# Mutational analysis of an antibody Fv against a thioredoxin family protein

The target is a thioredoxin family protein from *Peribacillus*, with sequence: MSIHSFSLEQLQQNILDNEIYGIYIYTPICGTCQVASKMLTVVESMLHELKVERIDLNFLPDLANHYKIESVPCFLLFENGTLKERIYAFQSVPDLYTKLNR

The starting Fv, with residues numbered sequentially along each chain, is: VH: EVQLVESGGGLVQPGGSLRLSCAASGFTFSDPYTHWVRQAPGKGLEWVASIDEDGGGTYYADSVKGRFTISADTSKNTAYLQMNSLRAEDTAVYYCARNDDDYNDDAGNYFAYWGQGTLVTVSS VL: DIQMTQSPSSLSASVGDRVTITCRASQSIGNMLAWYQQKPGKAPKLLIYSATNAASGVPSRFSGSRSGTDFTLTISSLQPEDFATYYCQQLLITPTTFGQGTKVEIK

Co-folded model of the target and the binder:
């Protein structure tokens, strides 16, 4: 566990404070989350203006109800405060890059 | 053919210890998660512990924290459950389970493979 | 912790009957629900994953559905080999939790 966990209010403020903002949602007992996280890390290195917050859903379960999270891993992409992409299928780095390149 | 075989169950007195083994065969590559699930006689299924074999993370149900330790030896393709300070309520059939090994499919999050179980009886 | 409440606890049915088993989550779990079949003296067998997807080798008479936090396993035409206990499991929030089970018996 990191020293700090985000509240839903802090995430909502970050969504508003950034032109492009991403939230990566995972849980610790999730067979596919490690692979998805590695793919996302590669895409982050190519999209320098994208800020991403990684959230362990167990420490912020209200996120699931608020954003209607259907499964993990899940990536939410916000542009100018508005949800633009909701990704559950992390198929490849090129596919993810195409979806997140704004 | 994927197979999981549990061993190490038996009769033990309260306060005693047992070590369960889950030997896996037929996998073509590493499965990142192995789980222990128990079932008391005539009762339902209860998750006990999980291990992330790649990242080394271990996770426990509150009922067993501090008493049970899950571990793995990837060179032997075997997971273990060390059970200490056993209580009567730990009496159960203990199953090991593993996820499907397809990392890019939702099926990879679910307990796809199960062993046949090993009985642990804690009785004075 | 998320509680999974199954109903009914048991049912009696005849070969050929349509059987429906429900499982309700105490809070949102999305689609991260599995159904298992367990016969006496045997390990559980995965039937349905992600609420609606049949696992490999599962007969087409088994199907899963979801409405909000209510999940349903349906056996469209019960066969003699389907008499067993069925469990749901949520896998979104740790600890992963199972319903208490539904025993399906021959009438």
């Amino acid at each position: 566990m990191s020293i700090h966990s985000f509240s839903l209010e802090q995430l909502q403020q970050n969504i508003l404070d950034n032109e492009i903002y991403g939230i990566y949602i995972y849980t610790p007992i999730c067979g596919t989350c490690q692979v998805a996280s590695k793919m996302l890390t590669v895409v982050e290195s190519m999209l320098h203006e994208l800020k991403v917050e990684r959230i362990d859903l167990n420490f912020l379960p209200d996120l699931a109800n608020h954003y209607k999270i259907e499964s993990v891993p899940c990536f939410l992409l916000f542009e100018n405060g508005t949800l633009k992409e909701r990704i559950y299928a992390f198929q490849s780095v090129p596919d993810l890059y195409t979806k997140l390149n704004r | 053919e994927v197979q999981l075989v549990e061993s190490g169950g038996g009769l033990v007195q309260p306060g005693g210890s047992l070590r369960l083994s889950c030997a896996a065969s037929g996998f073509t590559f590493s499965d990142p998660y192995t789980h222990w699930v128990r079932q008391a006689p005539g009762k339902g299924l209860e998750w006990v512990a999980s291990i992330d074999e790649d990242g080394g993370g271990t996770y426990y149900a509150d009922s067993v924290k501090g008493r049970f330790t899950i571990s793995a030896d990837t060179s032997k393709n075997t997971a273990y459950l060390q059970m200490n300070s056993l209580r009567a309520e730990d009496t159960a059939v203990y199953y090991c389970a593993r996820n499907d090994d397809d990392y890019n499919d939702d099926a990879g999050n679910y307990f796809a493979y199960w062993g046949q179980g090993t009985l642990v009886t804690v009785s004075s | 912790d998320i509680q999974m409440t199954q109903s009914p606890s048991s049912l009696s049915a005849s070969v050929g009957d349509r059987v429906t088993i429900t499982c309700r989550a105490s809070q949102s779990i999305g689609n991260m629900l599995a159904w298992y079949q367990q016969k006496p003296g045997k390990a559980p067998k995965l039937l349905i994953y992600s609420a609606t997807n049949a696992a490999s080798g599962v007969p087409s008479r088994f199907s899963g559905s979801r409405s909000g936090t209510d999940f349903t396993l349906t056996i469209s035409s019960l066969q003699p080999e389907d008499f067993a206990t069925y469990y749901c499991q949520q896998l979104l929030i740790t600890p992963t939790t199972f319903g208490q089970g539904t025993k399906v018996e021959i009438k």

Every structure and every binding outcome below is computed from predicted models; nothing has been measured.

## 1. VH Y103D + VL G30I

In the VH Y103D + VL G30I variant, recognition of the target is predicted to be poorer than in the incumbent, here the starting design. VH Y103 lies in CDR-H3 against the target's V35, and D103 makes no steady contact. In CDR-L1, VL G30 only grazes the target's I69 and E70, whereas I30 rests on E70 and S71. Elsewhere VL M32, L92 and I93 each lose a contact. A small, charged aspartate is probably a poor substitute for an aromatic ring beside a valine, though the two mutations are not separated. The incumbent stays.

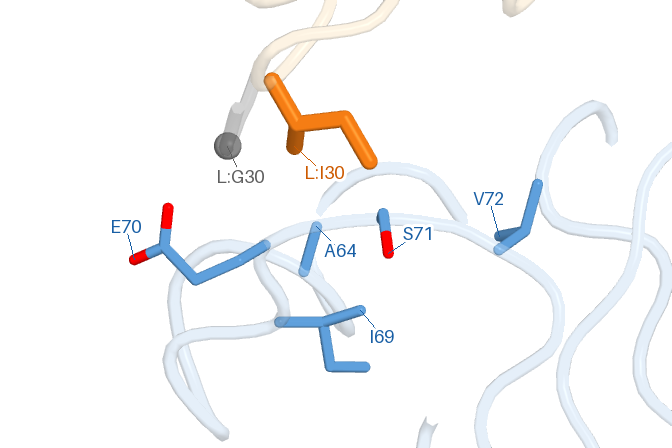
VL G30I, with the target's A64, I69, E70, S71 and V72; the old side chain is gray, the new one orange and the target's residues blue. Here and below, any dashes link polar atoms that lie close in one sampled model; a bond that most other predictions lack is treated as absent in the text.

## 2. VH D31I + VH Y33F + VH N104Y + VL G30L

The VH D31I + VH Y33F + VH N104Y + VL G30L mutant is expected to bind the target about as the incumbent does. In CDR-H1, Y33 hydrogen-bonds to the backbone of the target's P28 and lies on I29, C30 and G31. F33 gives up the hydrogen bond, keeps those three neighbors and adds Q34. Position 31 of VH has no steady contact before or after. In CDR-H3, Y104 gains V35, M39 and Q91, and VL L30 gains I69, E70 and S71, while VL I93 loses L57. The new contacts may simply offset the lost ones. The incumbent stays.

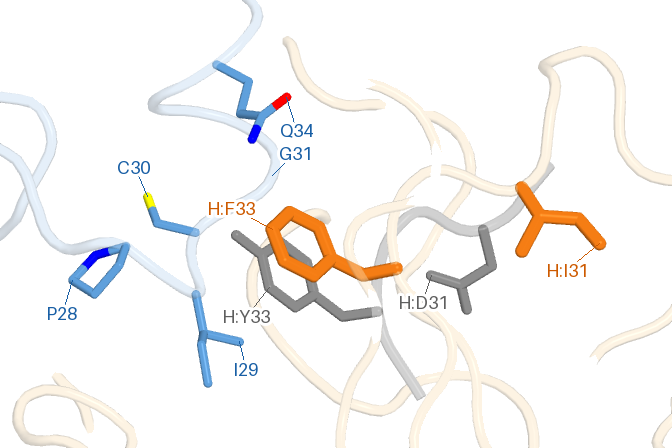
VH Y33F and VH D31I, with the target's P28, I29, C30, G31 and Q34.

## 3. VH H35V + VL M32H

Put simply, VH H35V + VL M32H is predicted to make this binder stick to the target far less tightly. In the incumbent, VH H35 in CDR-H1 only skims the target's I29, while VL M32 in CDR-L1 sits on S71 and V72. The variant's placement on the target is too uncertain for its contacts to be read. Exchanging a hydrophobic methionine for a more polar histidine beside V72 may contribute, but the model cannot show this, nor separate the two mutations. The incumbent stays.

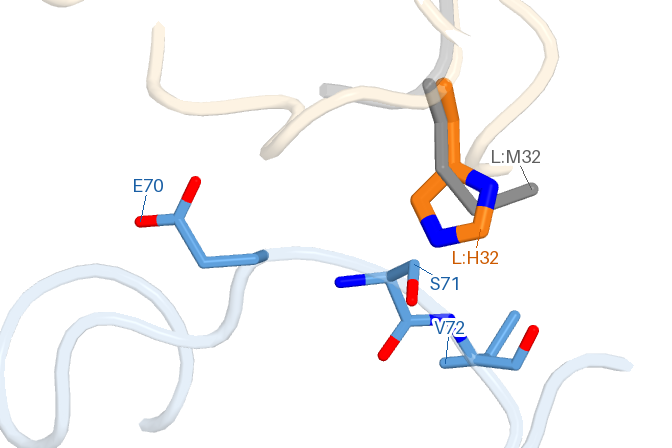
VL M32H, laid onto the earlier design's pose, with the target's E70, S71 and V72.

## 4. VH S50Y + VH N99T

The predicted verdict on VH S50Y + VH N99T is essentially unchanged binding. VH S50 in CDR-H2 touches the target's I29, and so does the much larger Y50. VH N99 in CDR-H3 has only a marginal contact with G31, which T99 loses. Around them, VH Y33 moves its hydrogen bond from the backbone of P28 to that of G31 and leaves I29 and C30, while VL L92 gains S71 and the VL T94 side chain gains a hydrogen bond to N58. These shifts plausibly cancel out. The incumbent stays.

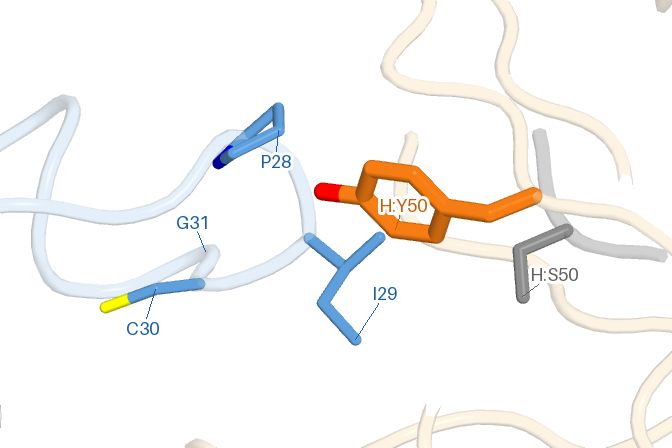
VH S50Y, with the target's P28, I29, C30 and G31.

## 5. VH Y33F + VL N31R

In the VH Y33F + VL N31R variant, recognition of the target is predicted to be improved over the incumbent. F33 loses the hydrogen bond to the backbone of the target's P28 but lies against P28, I29, C30 and G31. In CDR-L1, VL N31 pairs with E70 backbone to backbone and adds a side-chain hydrogen bond to it. R31 keeps the backbone pairing, and its longer side chain covers E70 and S71. Positive arginine beside negative glutamate is a likely benefit, although the mutations are not tested apart. This variant becomes the incumbent.

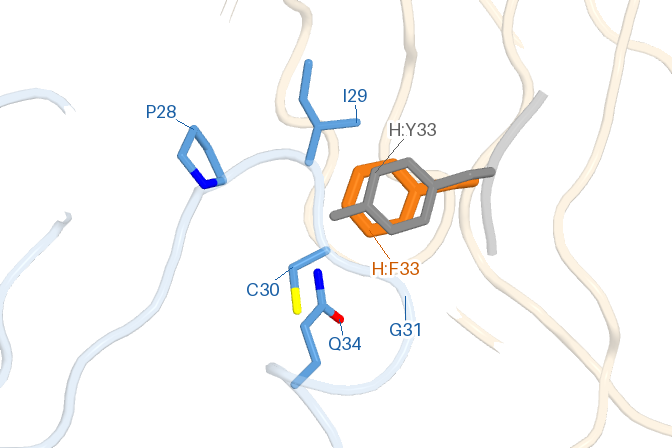
VH Y33F, with the target's P28, I29, C30, G31 and Q34.

## 6. VL G30L + VL T94L

The VL G30L + VL T94L mutant is expected to bind the target far less avidly than the incumbent. L30 gains firm contact with the target's I69 and E70. In CDR-L3, T94 hydrogen-bonds to N58 through both backbone and side chain; L94 keeps only the backbone bond and leans on P28 and I29 instead. VH W47 and S50 both lose I29, and VL L92 loses V72. Leucine cannot replace threonine's polar link to N58, which may be part of the cost, but neither mutation is isolated. The incumbent stays.

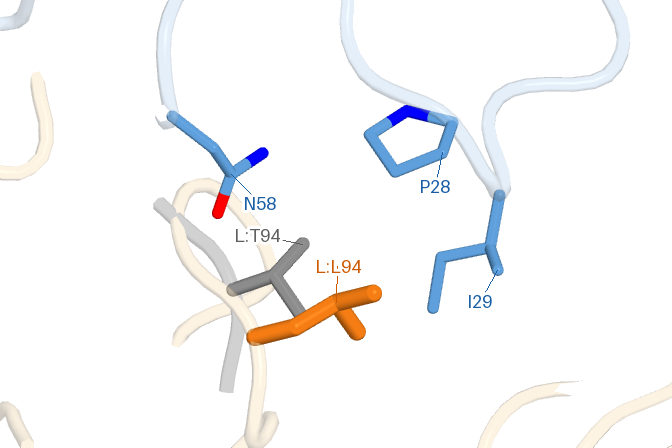
VL T94L, with the target's P28, I29 and N58.

## 7. VH N109D

Put simply, VH N109D is predicted to make this binder stick to the target more tightly. N109, in CDR-H3, hydrogen-bonds to the backbone of the target's G31, T32 and V72 and to the T32 side chain. D109 gives up V72, keeps the other bonds and adds a contact with C30. VL R31 also gains a hydrogen bond to S71, while VH F33 leaves P28 and VL M32 leaves V72. The negative charge probably strengthens the hydrogen bonds that remain. As the only mutation here, N109D accounts for the gain, and the variant becomes the incumbent.

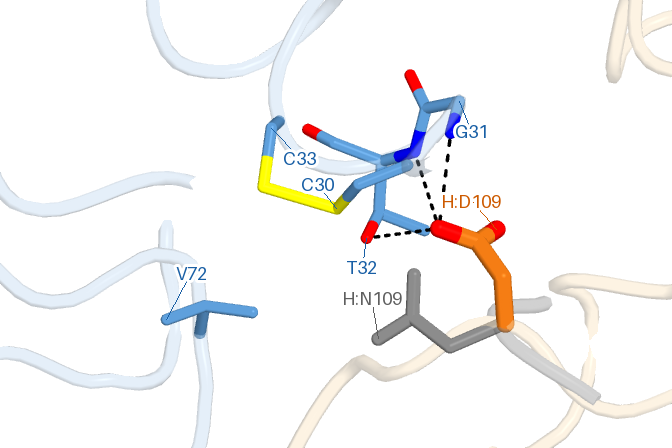
VH N109D, with the target's C30, G31, T32, C33 and V72.

## 8. VH Y59R + VL Q27S

The predicted verdict on VH Y59R + VL Q27S is reduced binding. VH Y59 in CDR-H2 lies over the target's P28 and I29, and R59 still reaches both. VL Q27 in CDR-L1 brushes P61, a contact S27 loses. VH F33 regains P28 and VL M32 regains V72, but VH D109 leaves C30. The contacts explain little by themselves; a charged arginine probably suits this hydrophobic pair less well than an aromatic ring. The incumbent stays.

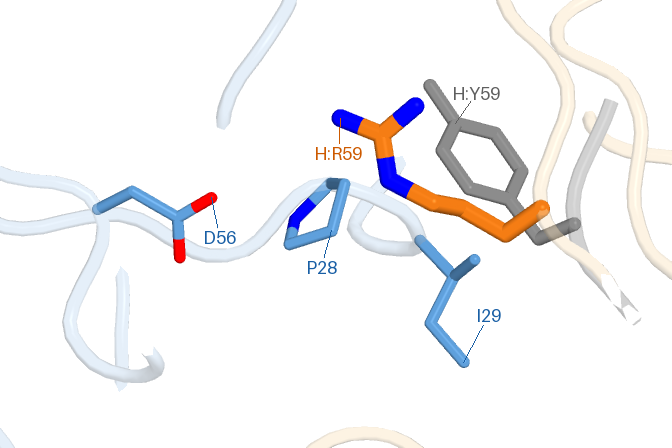
VH Y59R, with the target's P28, I29 and D56.

## 9. VH G108N + VL L92Q

In the VH G108N + VL L92Q variant, recognition of the target is predicted to be poorer than in the incumbent. VH G108 in CDR-H3 has a slight contact with the target's T32, and N108 makes it a firm one. VL L92 in CDR-L3 nestles against L57 and V72, whereas Q92 holds only L57. VL M32 picks up V72 in its place. Polar glutamine is likely the weaker match for these hydrophobic residues, though N108 could also contribute. The incumbent stays.

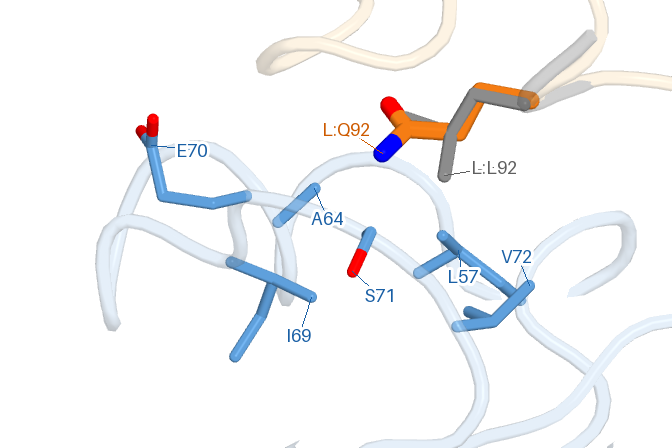
VL L92Q, with the target's L57, A64, I69, E70, S71 and V72.

## 10. VH F33Y + VH Y59D + VL I29V + VL R31T

The VH F33Y + VH Y59D + VL I29V + VL R31T mutant is expected to bind the target far less avidly than the incumbent. Y33 keeps the target's I29, C30 and G31 and adds a hydrogen bond to the backbone of C30. D59 retains only a trace of contact with P28 and none with I29. VL V29 grazes E70 just as I29 does. T31 keeps the backbone pairing with E70 and adds a side-chain bond to its backbone, but loses arginine's contacts with S71. The short, charged D59 is a likely liability beside P28 and I29, though no single mutation can be blamed. The incumbent stays.

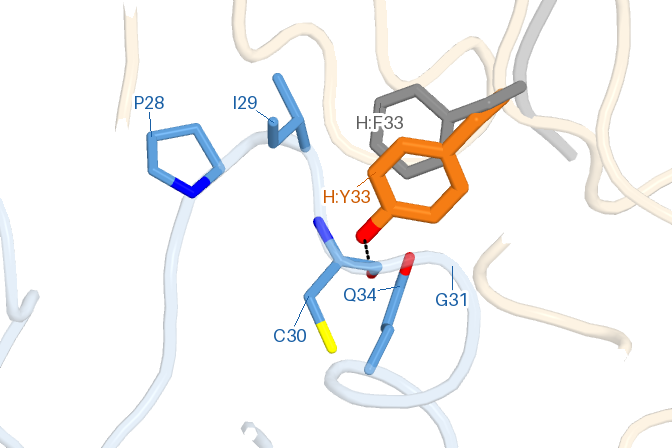
VH F33Y, with the target's P28, I29, C30, G31 and Q34.

## 11. VL M32P

Put simply, VL M32P is predicted to make this binder stick to the target far less tightly. M32 touches the target's S71, and P32 does too, so the local contact does not explain the drop. The visible loss is across the interface, where VH D109 no longer contacts T32 or hydrogen-bonds to its backbone and side chain. Proline's rigidity may disturb CDR-L1, but how that would reach VH is unclear. The mutation stands alone, so the loss is its own. The incumbent stays.

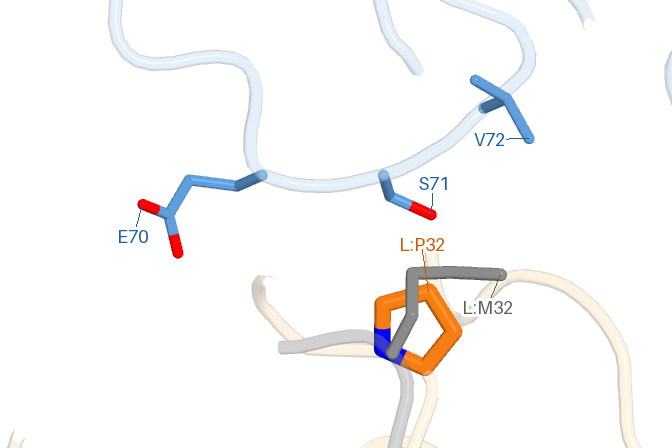
VL M32P, with the target's E70, S71 and V72.

## 12. VH D52Y + VL I93E

The predicted verdict on VH D52Y + VL I93E is greatly reduced binding. VH D52 in CDR-H2 hydrogen-bonds to the target's Q34; Y52 lies against Q34 without that bond. VL I93 in CDR-L3 sits on L57, while E93 merely grazes N58. Hydrogen bonds from VL R31 to S71 and from the VL T94 side chain to N58 also vanish. A charged glutamate is probably ill suited to the surface around L57, but the two mutations are not separated. The incumbent stays.

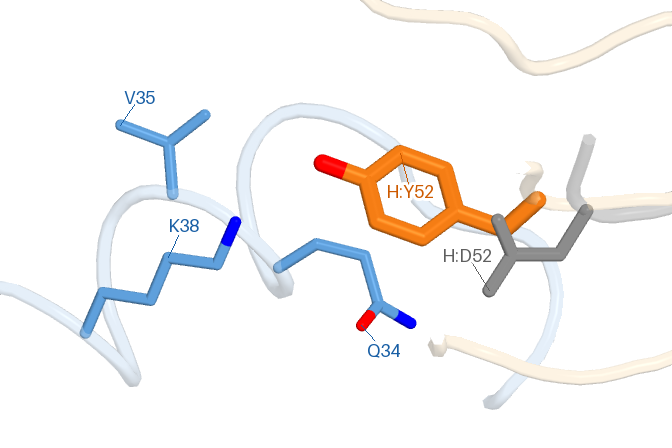
VH D52Y, with the target's Q34, V35 and K38.

## 13. VH D106E + VL L91M + VL I93L + VL T96L

In the VH D106E + VL L91M + VL I93L + VL T96L variant, recognition of the target is predicted to be improved over the incumbent. In CDR-L3, L93 keeps the target's L57 and adds N58, while L96 reaches I29, which T96 does not. VL position 91 has no steady contact before or after, and VH E106 in CDR-H3 only skims S71. VH Y103 gains G31, and the VL T94 side chain loses its hydrogen bond to N58. The added hydrophobic contact with I29 is a plausible source of the gain, shared among four untested parts. This variant becomes the incumbent.

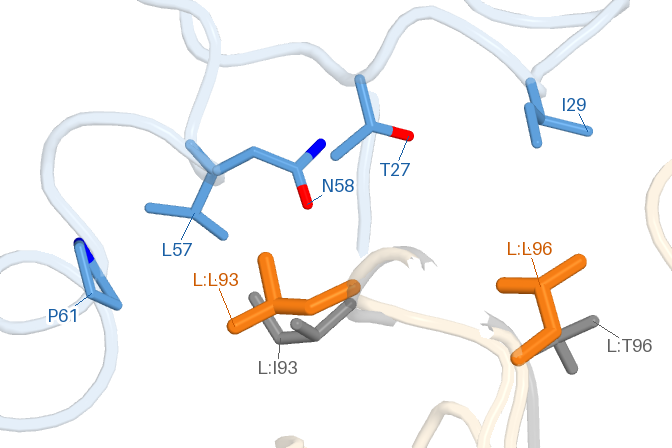
VL I93L and VL T96L, with the target's T27, I29, L57, N58 and P61.

## 14. VH D31R + VL L93S

The VH D31R + VL L93S mutant is expected to bind the target far less avidly than the incumbent. VH D31 has a faint contact with the target's G31, which R31 loses. VL L93 covers L57 and N58; S93 drops L57 and barely reaches N58. VH F33 also leaves C30, VH S50 leaves I29, and VL R31 loses its hydrogen bond to S71. Serine is probably too small and polar to fill leucine's place, though VH D31R may share the blame. The incumbent stays.

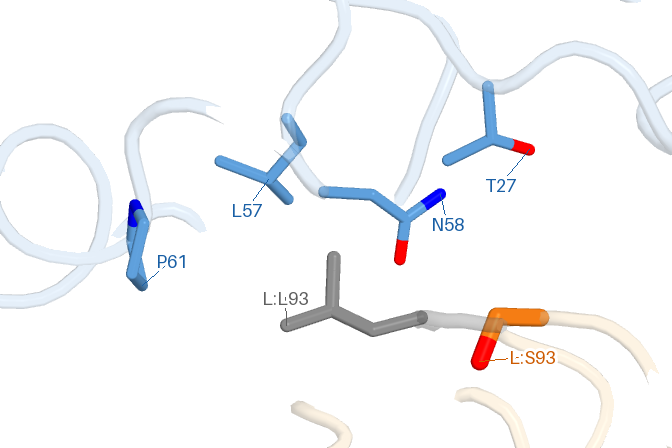
VL L93S, with the target's T27, L57, N58 and P61.

## 15. VH S50T + VH D109E + VL I29L + VL G30M

Put simply, VH S50T + VH D109E + VL I29L + VL G30M is predicted to make this binder stick to the target far less tightly. VH T50 still touches the target's I29. E109 keeps a hydrogen bond to the backbone of G31 but loses C30 and every contact with T32. VL L29 loses a slight touch on E70, and M30 gains A64, I69, E70 and S71, while the VL R31 side chain loses E70 and S71. Glutamate carries the same charge as aspartate, so its extra length may be what fits poorly, though the mutations arrive together. The incumbent stays.

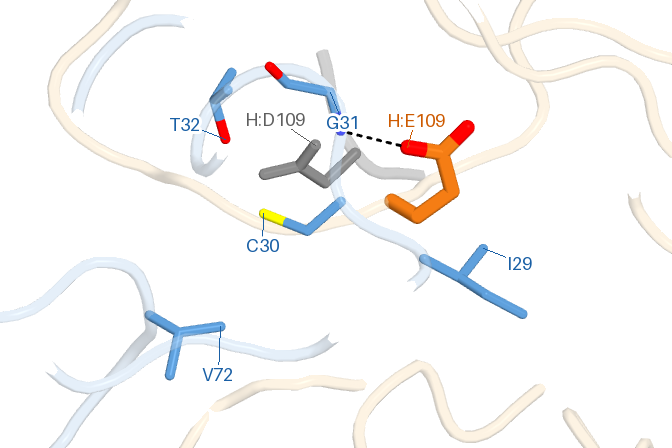
VH D109E, with the target's I29, C30, G31, T32 and V72.

## The final design

The best design overall is the variant from trial 13, which carries VH Y33F, D106E and N109D with VL N31R, L91M, I93L and T96L. It is predicted to bind far better than the starting design. Its sequence is: VH: EVQLVESGGGLVQPGGSLRLSCAASGFTFSDPFTHWVRQAPGKGLEWVASIDEDGGGTYYADSVKGRFTISADTSKNTAYLQMNSLRAEDTAVYYCARNDDDYNDEAGDYFAYWGQGTLVTVSS VL: DIQMTQSPSSLSASVGDRVTITCRASQSIGRMLAWYQQKPGKAPKLLIYSATNAASGVPSRFSGSRSGTDFTLTISSLQPEDFATYYCQQMLLTPLTFGQGTKVEIK

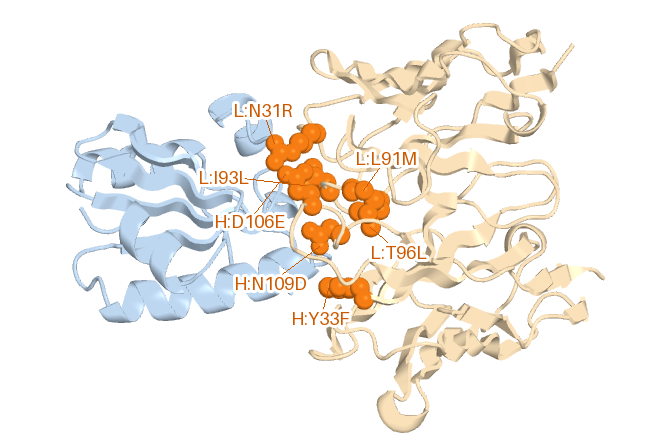
The whole final complex, with the target pale blue, the binder pale orange and the side chains that differ from the start shown as orange spheres.

## What this target wants from a binder

The predictions favor a hydrophobic and aromatic surface with a few well-placed polar groups. On VH, position 33 should be aromatic to cover the target's I29, C30 and G31; phenylalanine serves without tyrosine's hydroxyl. Position 59 favors tyrosine over arginine or aspartate beside P28 and I29, and position 103 favors tyrosine over aspartate near V35. Position 109 carries the clearest lesson: aspartate is predicted to beat asparagine on its own, while the longer glutamate appears only in a much poorer combination. Aspartate at position 52 offers Q34 a hydrogen bond.

On VL, arginine at position 31 suits E70 and S71. Methionine at position 32 is best kept, since proline alone is predicted to be very costly. Position 92 favors leucine over glutamine, and position 93 wants leucine or isoleucine over L57, not glutamate or serine. Leucine at position 96 adds I29, and threonine at position 94 looks safer than leucine near N58. Larger hydrophobic residues at position 30 gain contacts, yet none appears in an improved variant.

Apart from VH N109D and VL M32P, these lessons rest on mutations made together and remain tentative. What the predictions advise against is placing charged or small polar side chains over the target's hydrophobic residues, and judging a mutation by its added contacts alone.